Substitutions in a nanobody designed against the toxin RelE

The target was the addiction module toxin RelE.

Target sequence: MRVISKKKLKDFWRVHPDAEQQLRAWYTKTKYAQWTTPTDVKADYRNASFIANNRVIFNIKGNNYRLVAAINYSFSVVYIRFVGTHKEYDQIDVSTV

Starting nanobody, numbered sequentially along the chain: QVQLQESGGGLVQAGGSLRLSCAASGSIGRILNQGWYRQAPGKQRELLASIDDNGNTKYADSVKDRFTISRDNAKNTVYLQINSLKPEDTAVYYCNSLILTPGDQLVSYWGQGTQVTVSS

Folding the sequences together gives this model.
């Protein structure tokens, strides 16, 4: 998948260094993934949540952090919409972030 | 808002060629990907060719030797050259653009489609 962008992950783990290793792992796995359906994502990330507007919620470092991505499967694009703590996640509208 | 206008479809004999055009207009943010799809009656819409904002192209295996995607950034237009046409290429052809809007949203826009009919 084309991931847009690694910069958003780097900016986050600069403030939350304990997220770096698992965000790097997520980035690498996603970059080389060939997801064509939500089922392909679920096979790689069993705990992923799927919502409206082709958005997927990933758990990072257990329940500590959330990553929200908008995915276009036809063009193989993953657009990172949000990376934050569980508390920050509770304050957003995931469908519009 | 973005509008996509397809042109260049029509009736053509088997072995012939057409050049399809898709012109974009409106509040065009950042175009990430442009693609051509087709849909024959009773079949699912299929992606034939795509081009990204770096100029990287991809083709469906069924068409990669006959079809060529290109673009003219000055005209905001994407093209599909379709050669060695067969009756099974008969379909409505659609363009699609994946755009980052000025509001930083990932949005897919579709054209209305252009009919390609290949006679034997």
């Amino acid at each position: 998948m084309r991931v847009i962008s690694k910069k958003k992950l780097k900016d986050f783990w600069r403030v939350h260094p304990d997220a770096e290793q698992q965000l790097r792992a997520w980035y690498t796995k996603t970059k080389y993934a060939q997801w064509t359906t939500p089922t392909d994502v679920k096979a790689d990330y069993r705990n992923a949540s799927f919502i409206a507007n082709n958005r997927v919620i990933f758990n990072i470092k257990g329940n500590n952090y959330r990553l929200v991505a908008a995915i276009n499967y036809s063009f193989s694009v993953v657009y990172i919409r949000f990376v934050g703590t569980h508390k920050e996640y509770d304050q957003i509208d995931v469908s519009t972030v | 808002q973005v509008q996509l206008q397809e042109s260049g479809g029509g009736l053509v004999q088997a072995g012939g060629s057409l050049r399809l055009s898709c012109a974009a207009s409106g509040s065009i943010g950042r175009i990430l990907n442009q693609g051509w799809y087709r849909q024959a009656p009773g079949k699912q819409r299929e992606l034939l060719a795509s081009i990204d904002d770096n100029g990287n192209t991809k083709y469906a295996d069924s068409v990669k030797d006959r079809f060529t995607i290109s673009r003219d950034n000055a005209k905001n237009t994407v093209y599909l050259q379709i050669n060695s046409l067969k009756p099974e290429d008969t379909a409505v052809y659609y363009c699609n653009s994946l755009i980052l809007t000025p509001g930083d949203q990932l949005v897919s826009y579709w054209g209305q489609g252009t009919q390609v009919t290949v006679s034997s």

All structures and binding changes reported here were predicted by a computational model, and none was measured.

In the first round, Asp104Ser greatly reduced predicted binding relative to the starting design, which served as the parent. Asp104, in the binder's CDR3, had formed a salt bridge and a backbone hydrogen bond with target Arg81, as well as a hydrogen bond with target Tyr79. The serine variant could not be placed reliably on the target. Serine is shorter and uncharged, so loss of the pairing with Arg81 was a likely cause.

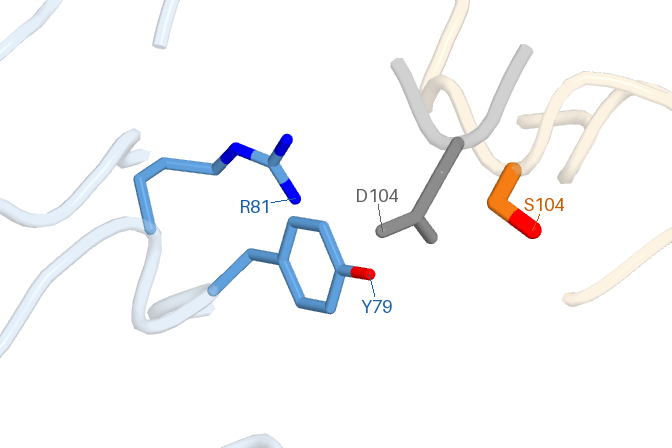
Asp104Ser laid onto the parent's pose near target Tyr79 and Arg81, with the old side chain in gray, the new one in orange and target residues in blue. Throughout, dashed lines are the polar contacts of just the one model drawn; only those that persist from model to model count as bonds in the text.

Variant Leu106Ala behaved in the model as a severely compromised binder. Leu106, also in CDR3, had rested against the ring of target Tyr79, and with alanine in its place no dependable complex emerged. A lone methyl group probably could not cover the aromatic surface that the leucine had shielded from water.

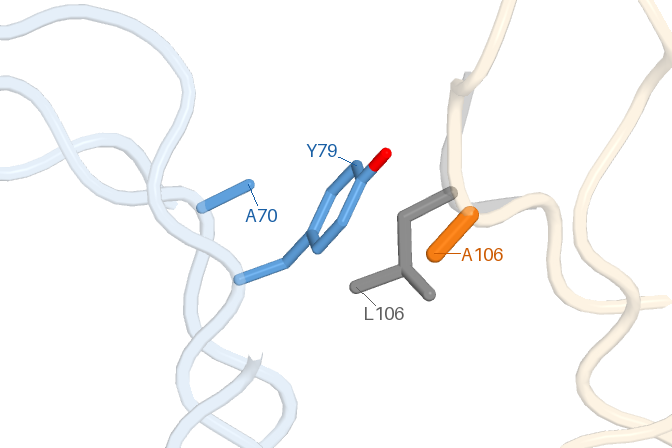
Leu106Ala laid onto the parent's pose, with target Ala70 and Tyr79.

Against the parent, the Leu32Arg variant lost heavily on predicted affinity. Leu32 in CDR1 had made a hydrophobic contact with target Ile4, whereas the arginine variant had no well-defined binding mode. The substitution put a positive charge against a nonpolar side chain and near target Arg2, and either mismatch may have contributed.

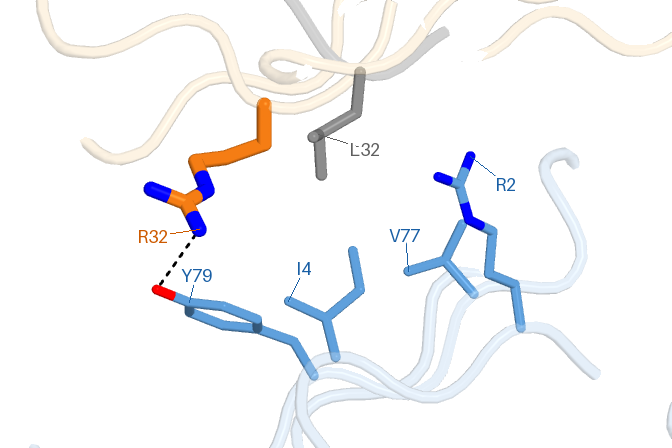
Leu32Arg, with target Arg2, Ile4, Val77 and Tyr79.

Asp53Phe produced much weaker modelled binding. The CDR2 aspartate had formed a salt bridge with target Arg2, and the position of the phenylalanine variant on the target was uncertain. An aromatic ring can lie against an arginine, but here it apparently could not stand in for a complementary charge.

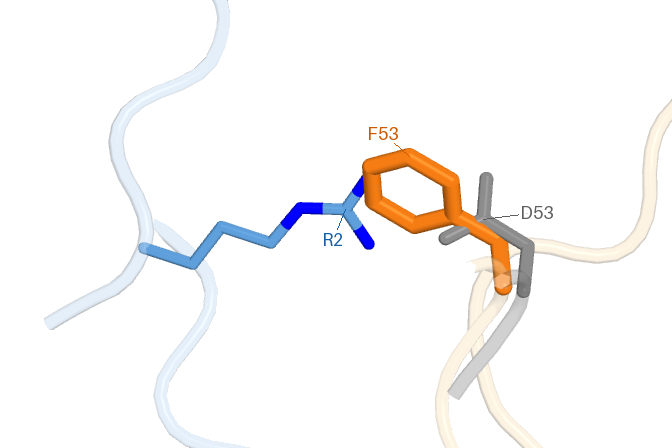
Asp53Phe laid onto the parent's pose, with target Arg2.

The affinity predicted for Asp52Tyr trailed that of the parent by a wide margin. Asp52 in CDR2 had only grazed target Arg2, yet its replacement left the model without a reliable complex. So slight a contact did not explain the result. The acid may have helped to shape the loop or offset nearby positive charge, or the tyrosine may have been too large.

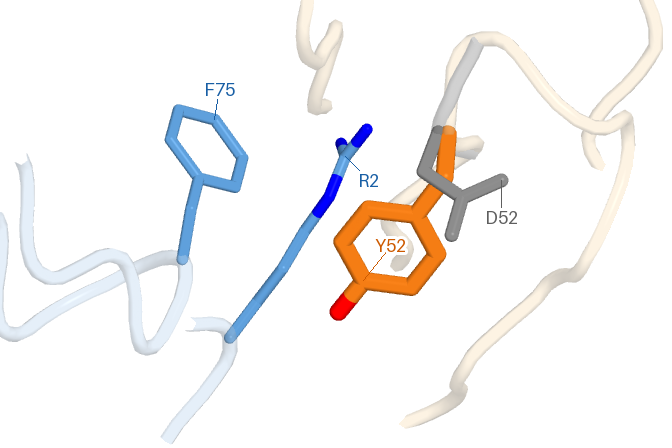
Asp52Tyr laid onto the parent's pose, with target Arg2 and Phe75.

Gln105Leu reduced computed binding relative to the parent. Gln105 in CDR3 had made hydrogen bonds to target Arg55 and to the backbone of target Thr96. Leucine, whose side chain can neither donate nor accept such bonds, merely brushed Arg55, Arg81 and Thr96. This suggested that the site called for a polar group more than for bulk.

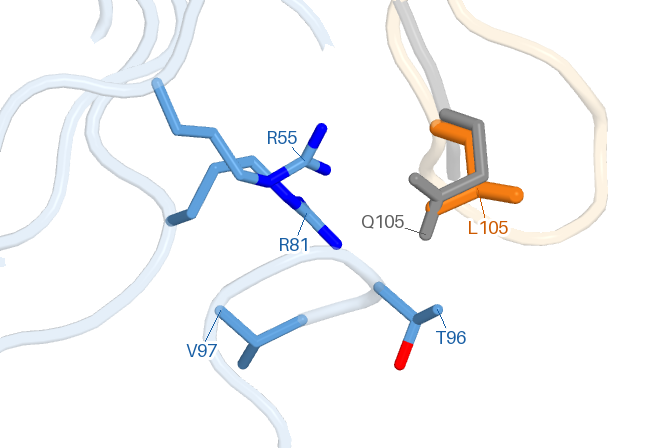
Gln105Leu, with target Arg55, Arg81, Thr96 and Val97.

Variant Asn54Gly was predicted to bind about as well as the parent, which was retained. Asn54 in CDR2 had been in marginal contact with target Arg2, and the glycine made no persistent contact with the target. The asparagine side chain therefore seemed to contribute little.

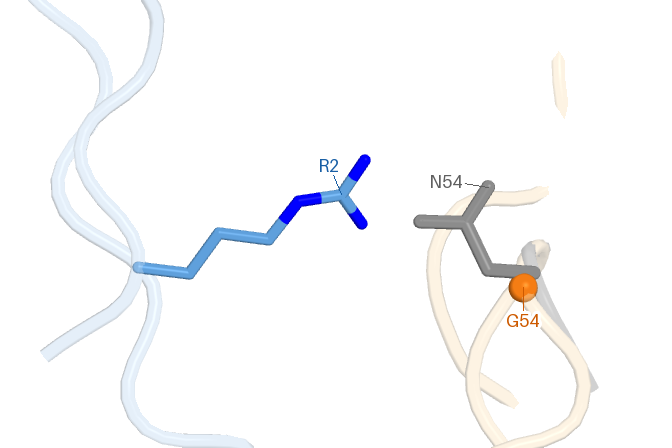
Asn54Gly, with target Arg2.

The Leu98Ile variant lost to the parent by a large margin in predicted affinity. Leu98 in CDR3 had nestled against target Asn72, Phe75 and Val77. The variant was modelled in a different pose, with Ile98 lying against target Ile51 and Ala52 instead. Isoleucine is the same size as leucine but branches closer to the backbone, which suggested that the original site depended on shape as well as hydrophobicity.

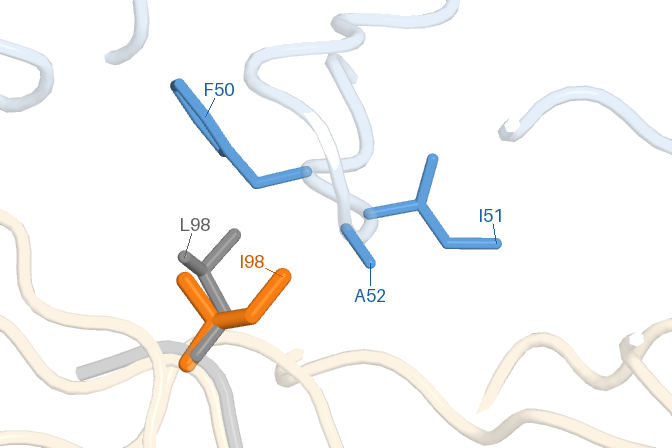
Leu98Ile, with the parent laid onto the variant's pose beside target Phe50, Ile51 and Ala52.

Gln105Tyr gave weaker predicted binding to the target. Like the glutamine, the tyrosine in this CDR3 position formed a hydrogen bond to the backbone of target Thr96, and it also leaned against that residue, but the hydrogen bond to target Arg55 was gone. Since the leucine variant had lacked it too, the link to Arg55 appeared to be an important part of the glutamine's contribution.

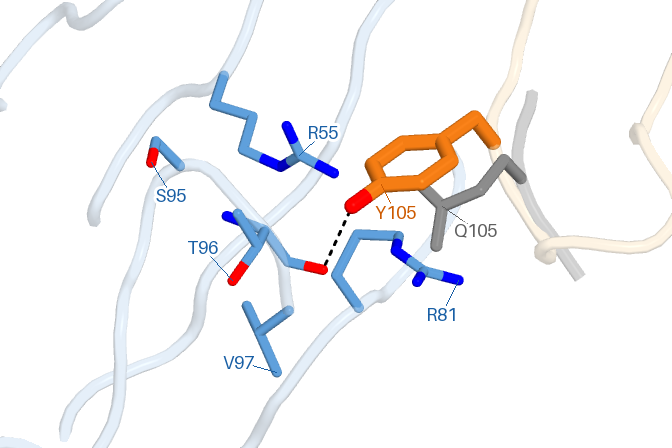
Gln105Tyr, with target Arg55, Arg81, Ser95, Thr96 and Val97.

The modelled affinity conferred by Leu106Met exceeded that of the parent. Where the CDR3 leucine had rested on target Tyr79 alone, methionine kept that contact and extended across target Ala70, Ile71, Asn72 and Val77. Its longer, unbranched and flexible side chain probably followed this largely nonpolar strand surface more closely. That reading also fitted the alanine result, in which shortening the side chain had been costly. The Leu106Met variant became the parent.

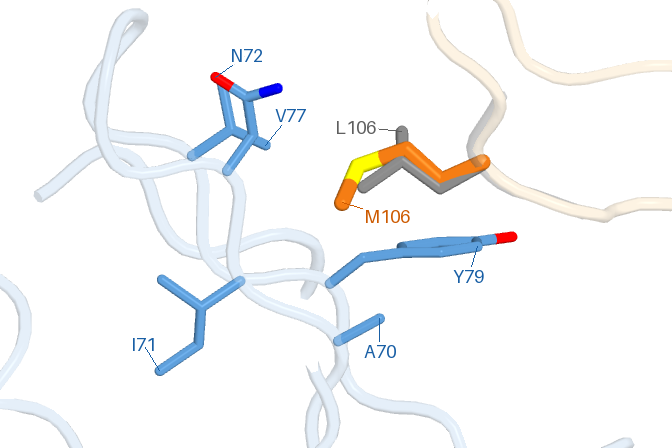
Leu106Met, with target Ala70, Ile71, Asn72, Val77 and Tyr79.

Relative to this new parent, Gly35Ser sharply reduced predicted binding. Gly35, at the end of CDR1, had lightly touched target Phe75, and the serine variant yielded no trustworthy complex. The contact itself was too slight to account for the loss. Because glycine has no side chain, it may have left room for the phenylalanine ring or for neighboring binder residues that even serine took away.

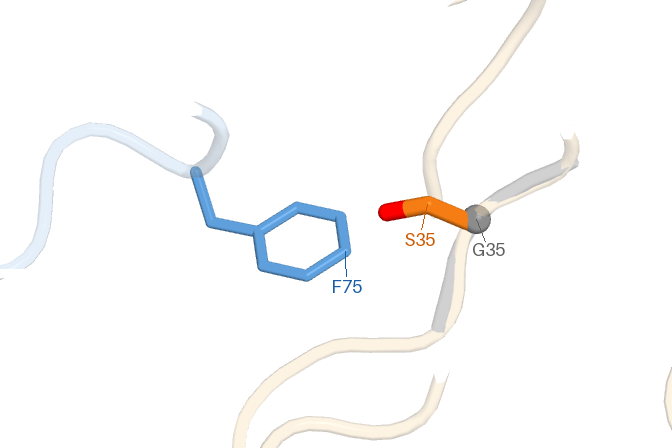
Gly35Ser laid onto the parent's pose, with target Phe75.

Variant Asn33Leu was modelled as a badly compromised binder. Asn33 in CDR1 had lain against target Phe75, and with leucine there the binder had no settled position on the target. A hydrophobic residue might have been expected to suit an aromatic partner, so this contact offered no clear explanation. The flat amide may have fitted better, or it may have supported the conformation of the loop.

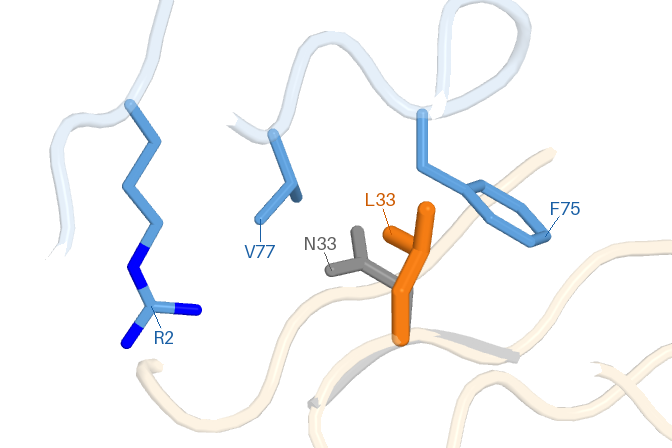
Asn33Leu laid onto the parent's pose, with target Arg2, Phe75 and Val77.

Against the parent, the Leu32Phe variant lost substantially on computed affinity. The CDR1 contact with target Ile4 disappeared as the binder adopted another pose, in which Phe32 met target Lys42 and Phe50. Phenylalanine preserved the nonpolar character that arginine had removed, yet both fared poorly. Both are larger than leucine, so limited space beside Ile4 was a plausible common cause.

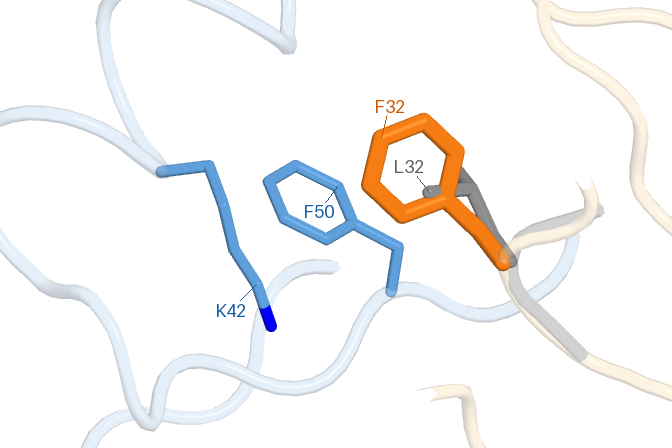
Leu32Phe, with the parent laid onto the variant's pose beside target Lys42 and Phe50.

Leu98Ile, now made in the parent carrying Met106, produced far weaker predicted binding. The pose again changed, and the CDR3 residue exchanged its contacts with target Asn72, Phe75 and Val77 for one with target Ile51. The broader contact made by the binder's Met106 evidently did not offset the altered branching at position 98.

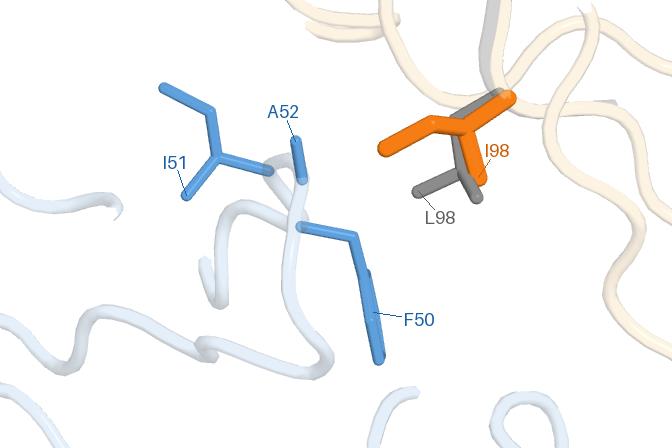
Leu98Ile in the Met106 background, with the parent laid onto the variant's pose beside target Phe50, Ile51 and Ala52.

The predicted affinity of Gln105Leu, likewise repeated in the Met106 background, trailed that of the parent. The glutamine's hydrogen bonds to target Arg55 and the Thr96 backbone gave way to glancing contacts with Arg55, Arg81, Thr96 and Val97. The similar result in both backgrounds supported a need for hydrogen bonding at this point in CDR3.

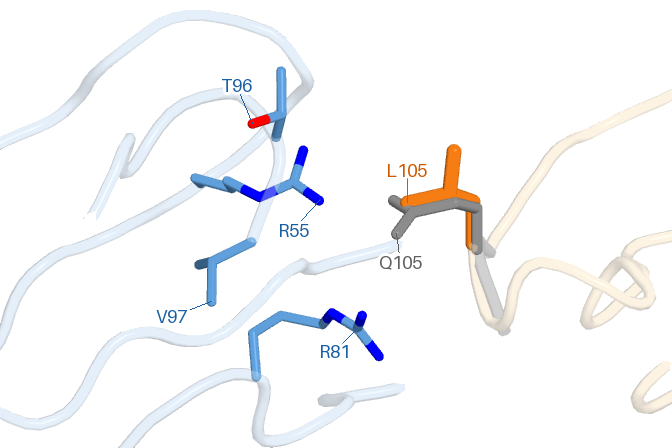
Gln105Leu in the Met106 background, with target Arg55, Arg81, Thr96 and Val97.

Lys58Ser greatly reduced modelled binding relative to the parent. Lys58 in CDR2 had made no lasting contact with the target, but the serine variant could not be positioned with any certainty. The interface contacts did not explain this outcome, and an indirect effect on the binder's structure remained only a possibility.

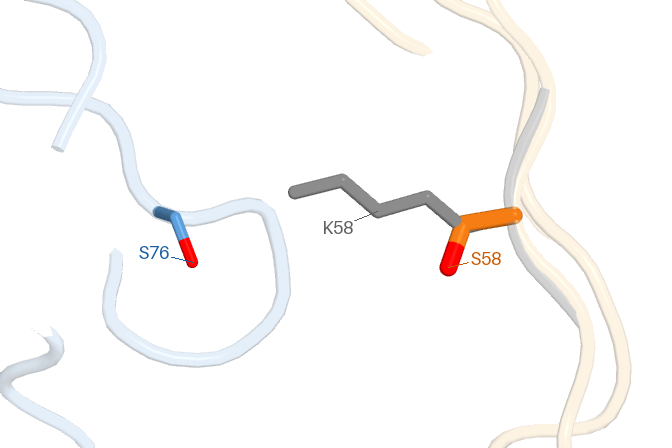
Lys58Ser laid onto the parent's pose, with target Ser76.

Variant Leu100Val behaved in the model as an improved binder. Both leucine and valine at this CDR3 position sat against target Tyr79, and the binder's Asp104 lost its packing against that ring while keeping its hydrogen bond. No new contact accounted for the gain. The shorter, beta-branched valine may have fitted more easily beside the tyrosine or steadied the loop. The substitution was carried forward, giving a parent with both Val100 and Met106.

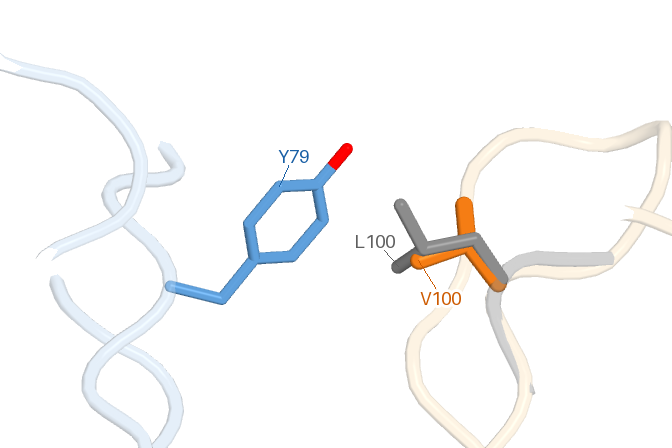
Leu100Val, with target Tyr79.

Against that parent, the Asn54Trp variant lost on predicted affinity. The tryptophan in CDR2 only skimmed target Arg2, as the asparagine had, and the binder's Met106 no longer lay against target Asn72. Since glycine had been tolerated at position 54, the cost probably came from adding a bulky ring that found no useful partner, and not from removing the amide.

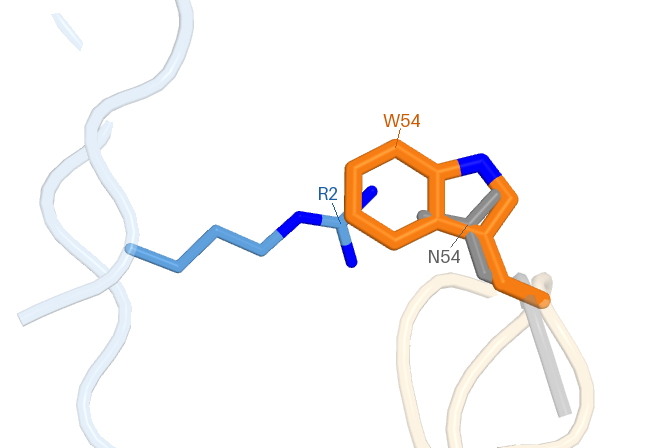
Asn54Trp, with target Arg2.

Arg30Lys left predicted binding essentially unaltered, and the parent was kept. Arg30 in CDR1 had been close to the like charge of target Arg2, whereas lysine, also positive, made no consistent target contact. Any relief of repulsion brought no net benefit. The binder's Met106 lost its contact with target Asn72 here as well, which suggested that this loss alone had not caused the tryptophan variant's decline.

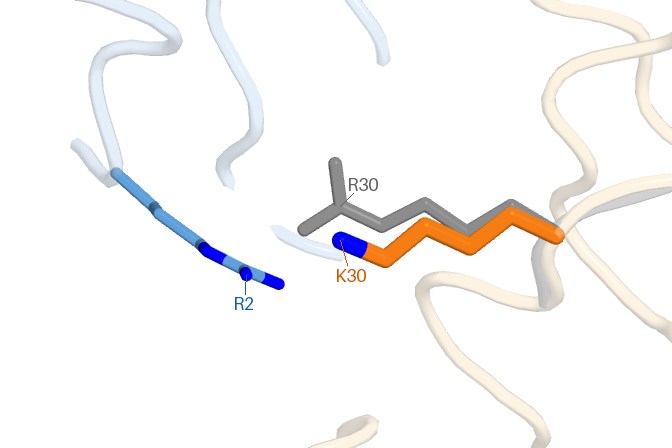
Arg30Lys, with target Arg2.

The best design overall was Leu100Val/Leu106Met, which was predicted to bind far better than the starting nanobody and had a confidently modelled interface.

Its sequence was: QVQLQESGGGLVQAGGSLRLSCAASGSIGRILNQGWYRQAPGKQRELLASIDDNGNTKYADSVKDRFTISRDNAKNTVYLQINSLKPEDTAVYYCNSLIVTPGDQMVSYWGQGTQVTVSS

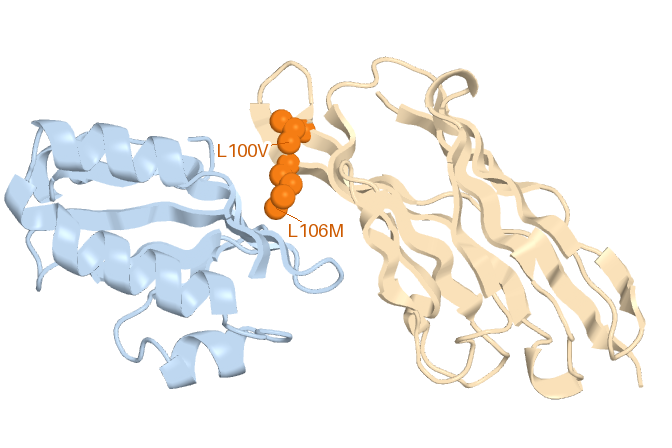
The final complex, with the target in pale blue, the binder in pale orange and the substituted side chains, Val100 and Met106, as orange spheres.

Taken together, the predictions favored a binder that covered the target's nonpolar strand surface and adjoining Phe75 loop with closely fitted side chains. In CDR3, this meant a long, flexible methionine at position 106 spanning target Ala70, Ile71, Asn72, Val77 and Tyr79, a compact valine at 100 against Tyr79, and leucine at 98 against Asn72, Phe75 and Val77. In CDR1, leucine at 32 suited target Ile4, and asparagine at 33 and glycine at 35 were preferred beside Phe75. The binder's Tyr37, Ser50 and Asn96 also lay against Phe75 in the final model, but were not varied.

Around this surface, the predictions favored polar partners for the target's arginines: aspartate at binder position 53 for Arg2, aspartate at 104 for Arg81 and the nearby Tyr79, and glutamine at 105 to link Arg55 with the Thr96 backbone. They disfavored removing these charges or hydrogen bonds, truncating residue 106, moving the branch point at 98, and adding bulk at 32, 35 or 54. The binder's Asp52 and Lys58 were also best left in place, although direct contacts did not show why. Glycine at 54 and lysine at 30 were tolerated without predicted gain, and the improvements came from conservative changes to hydrophobic CDR3 residues already in contact with target Tyr79.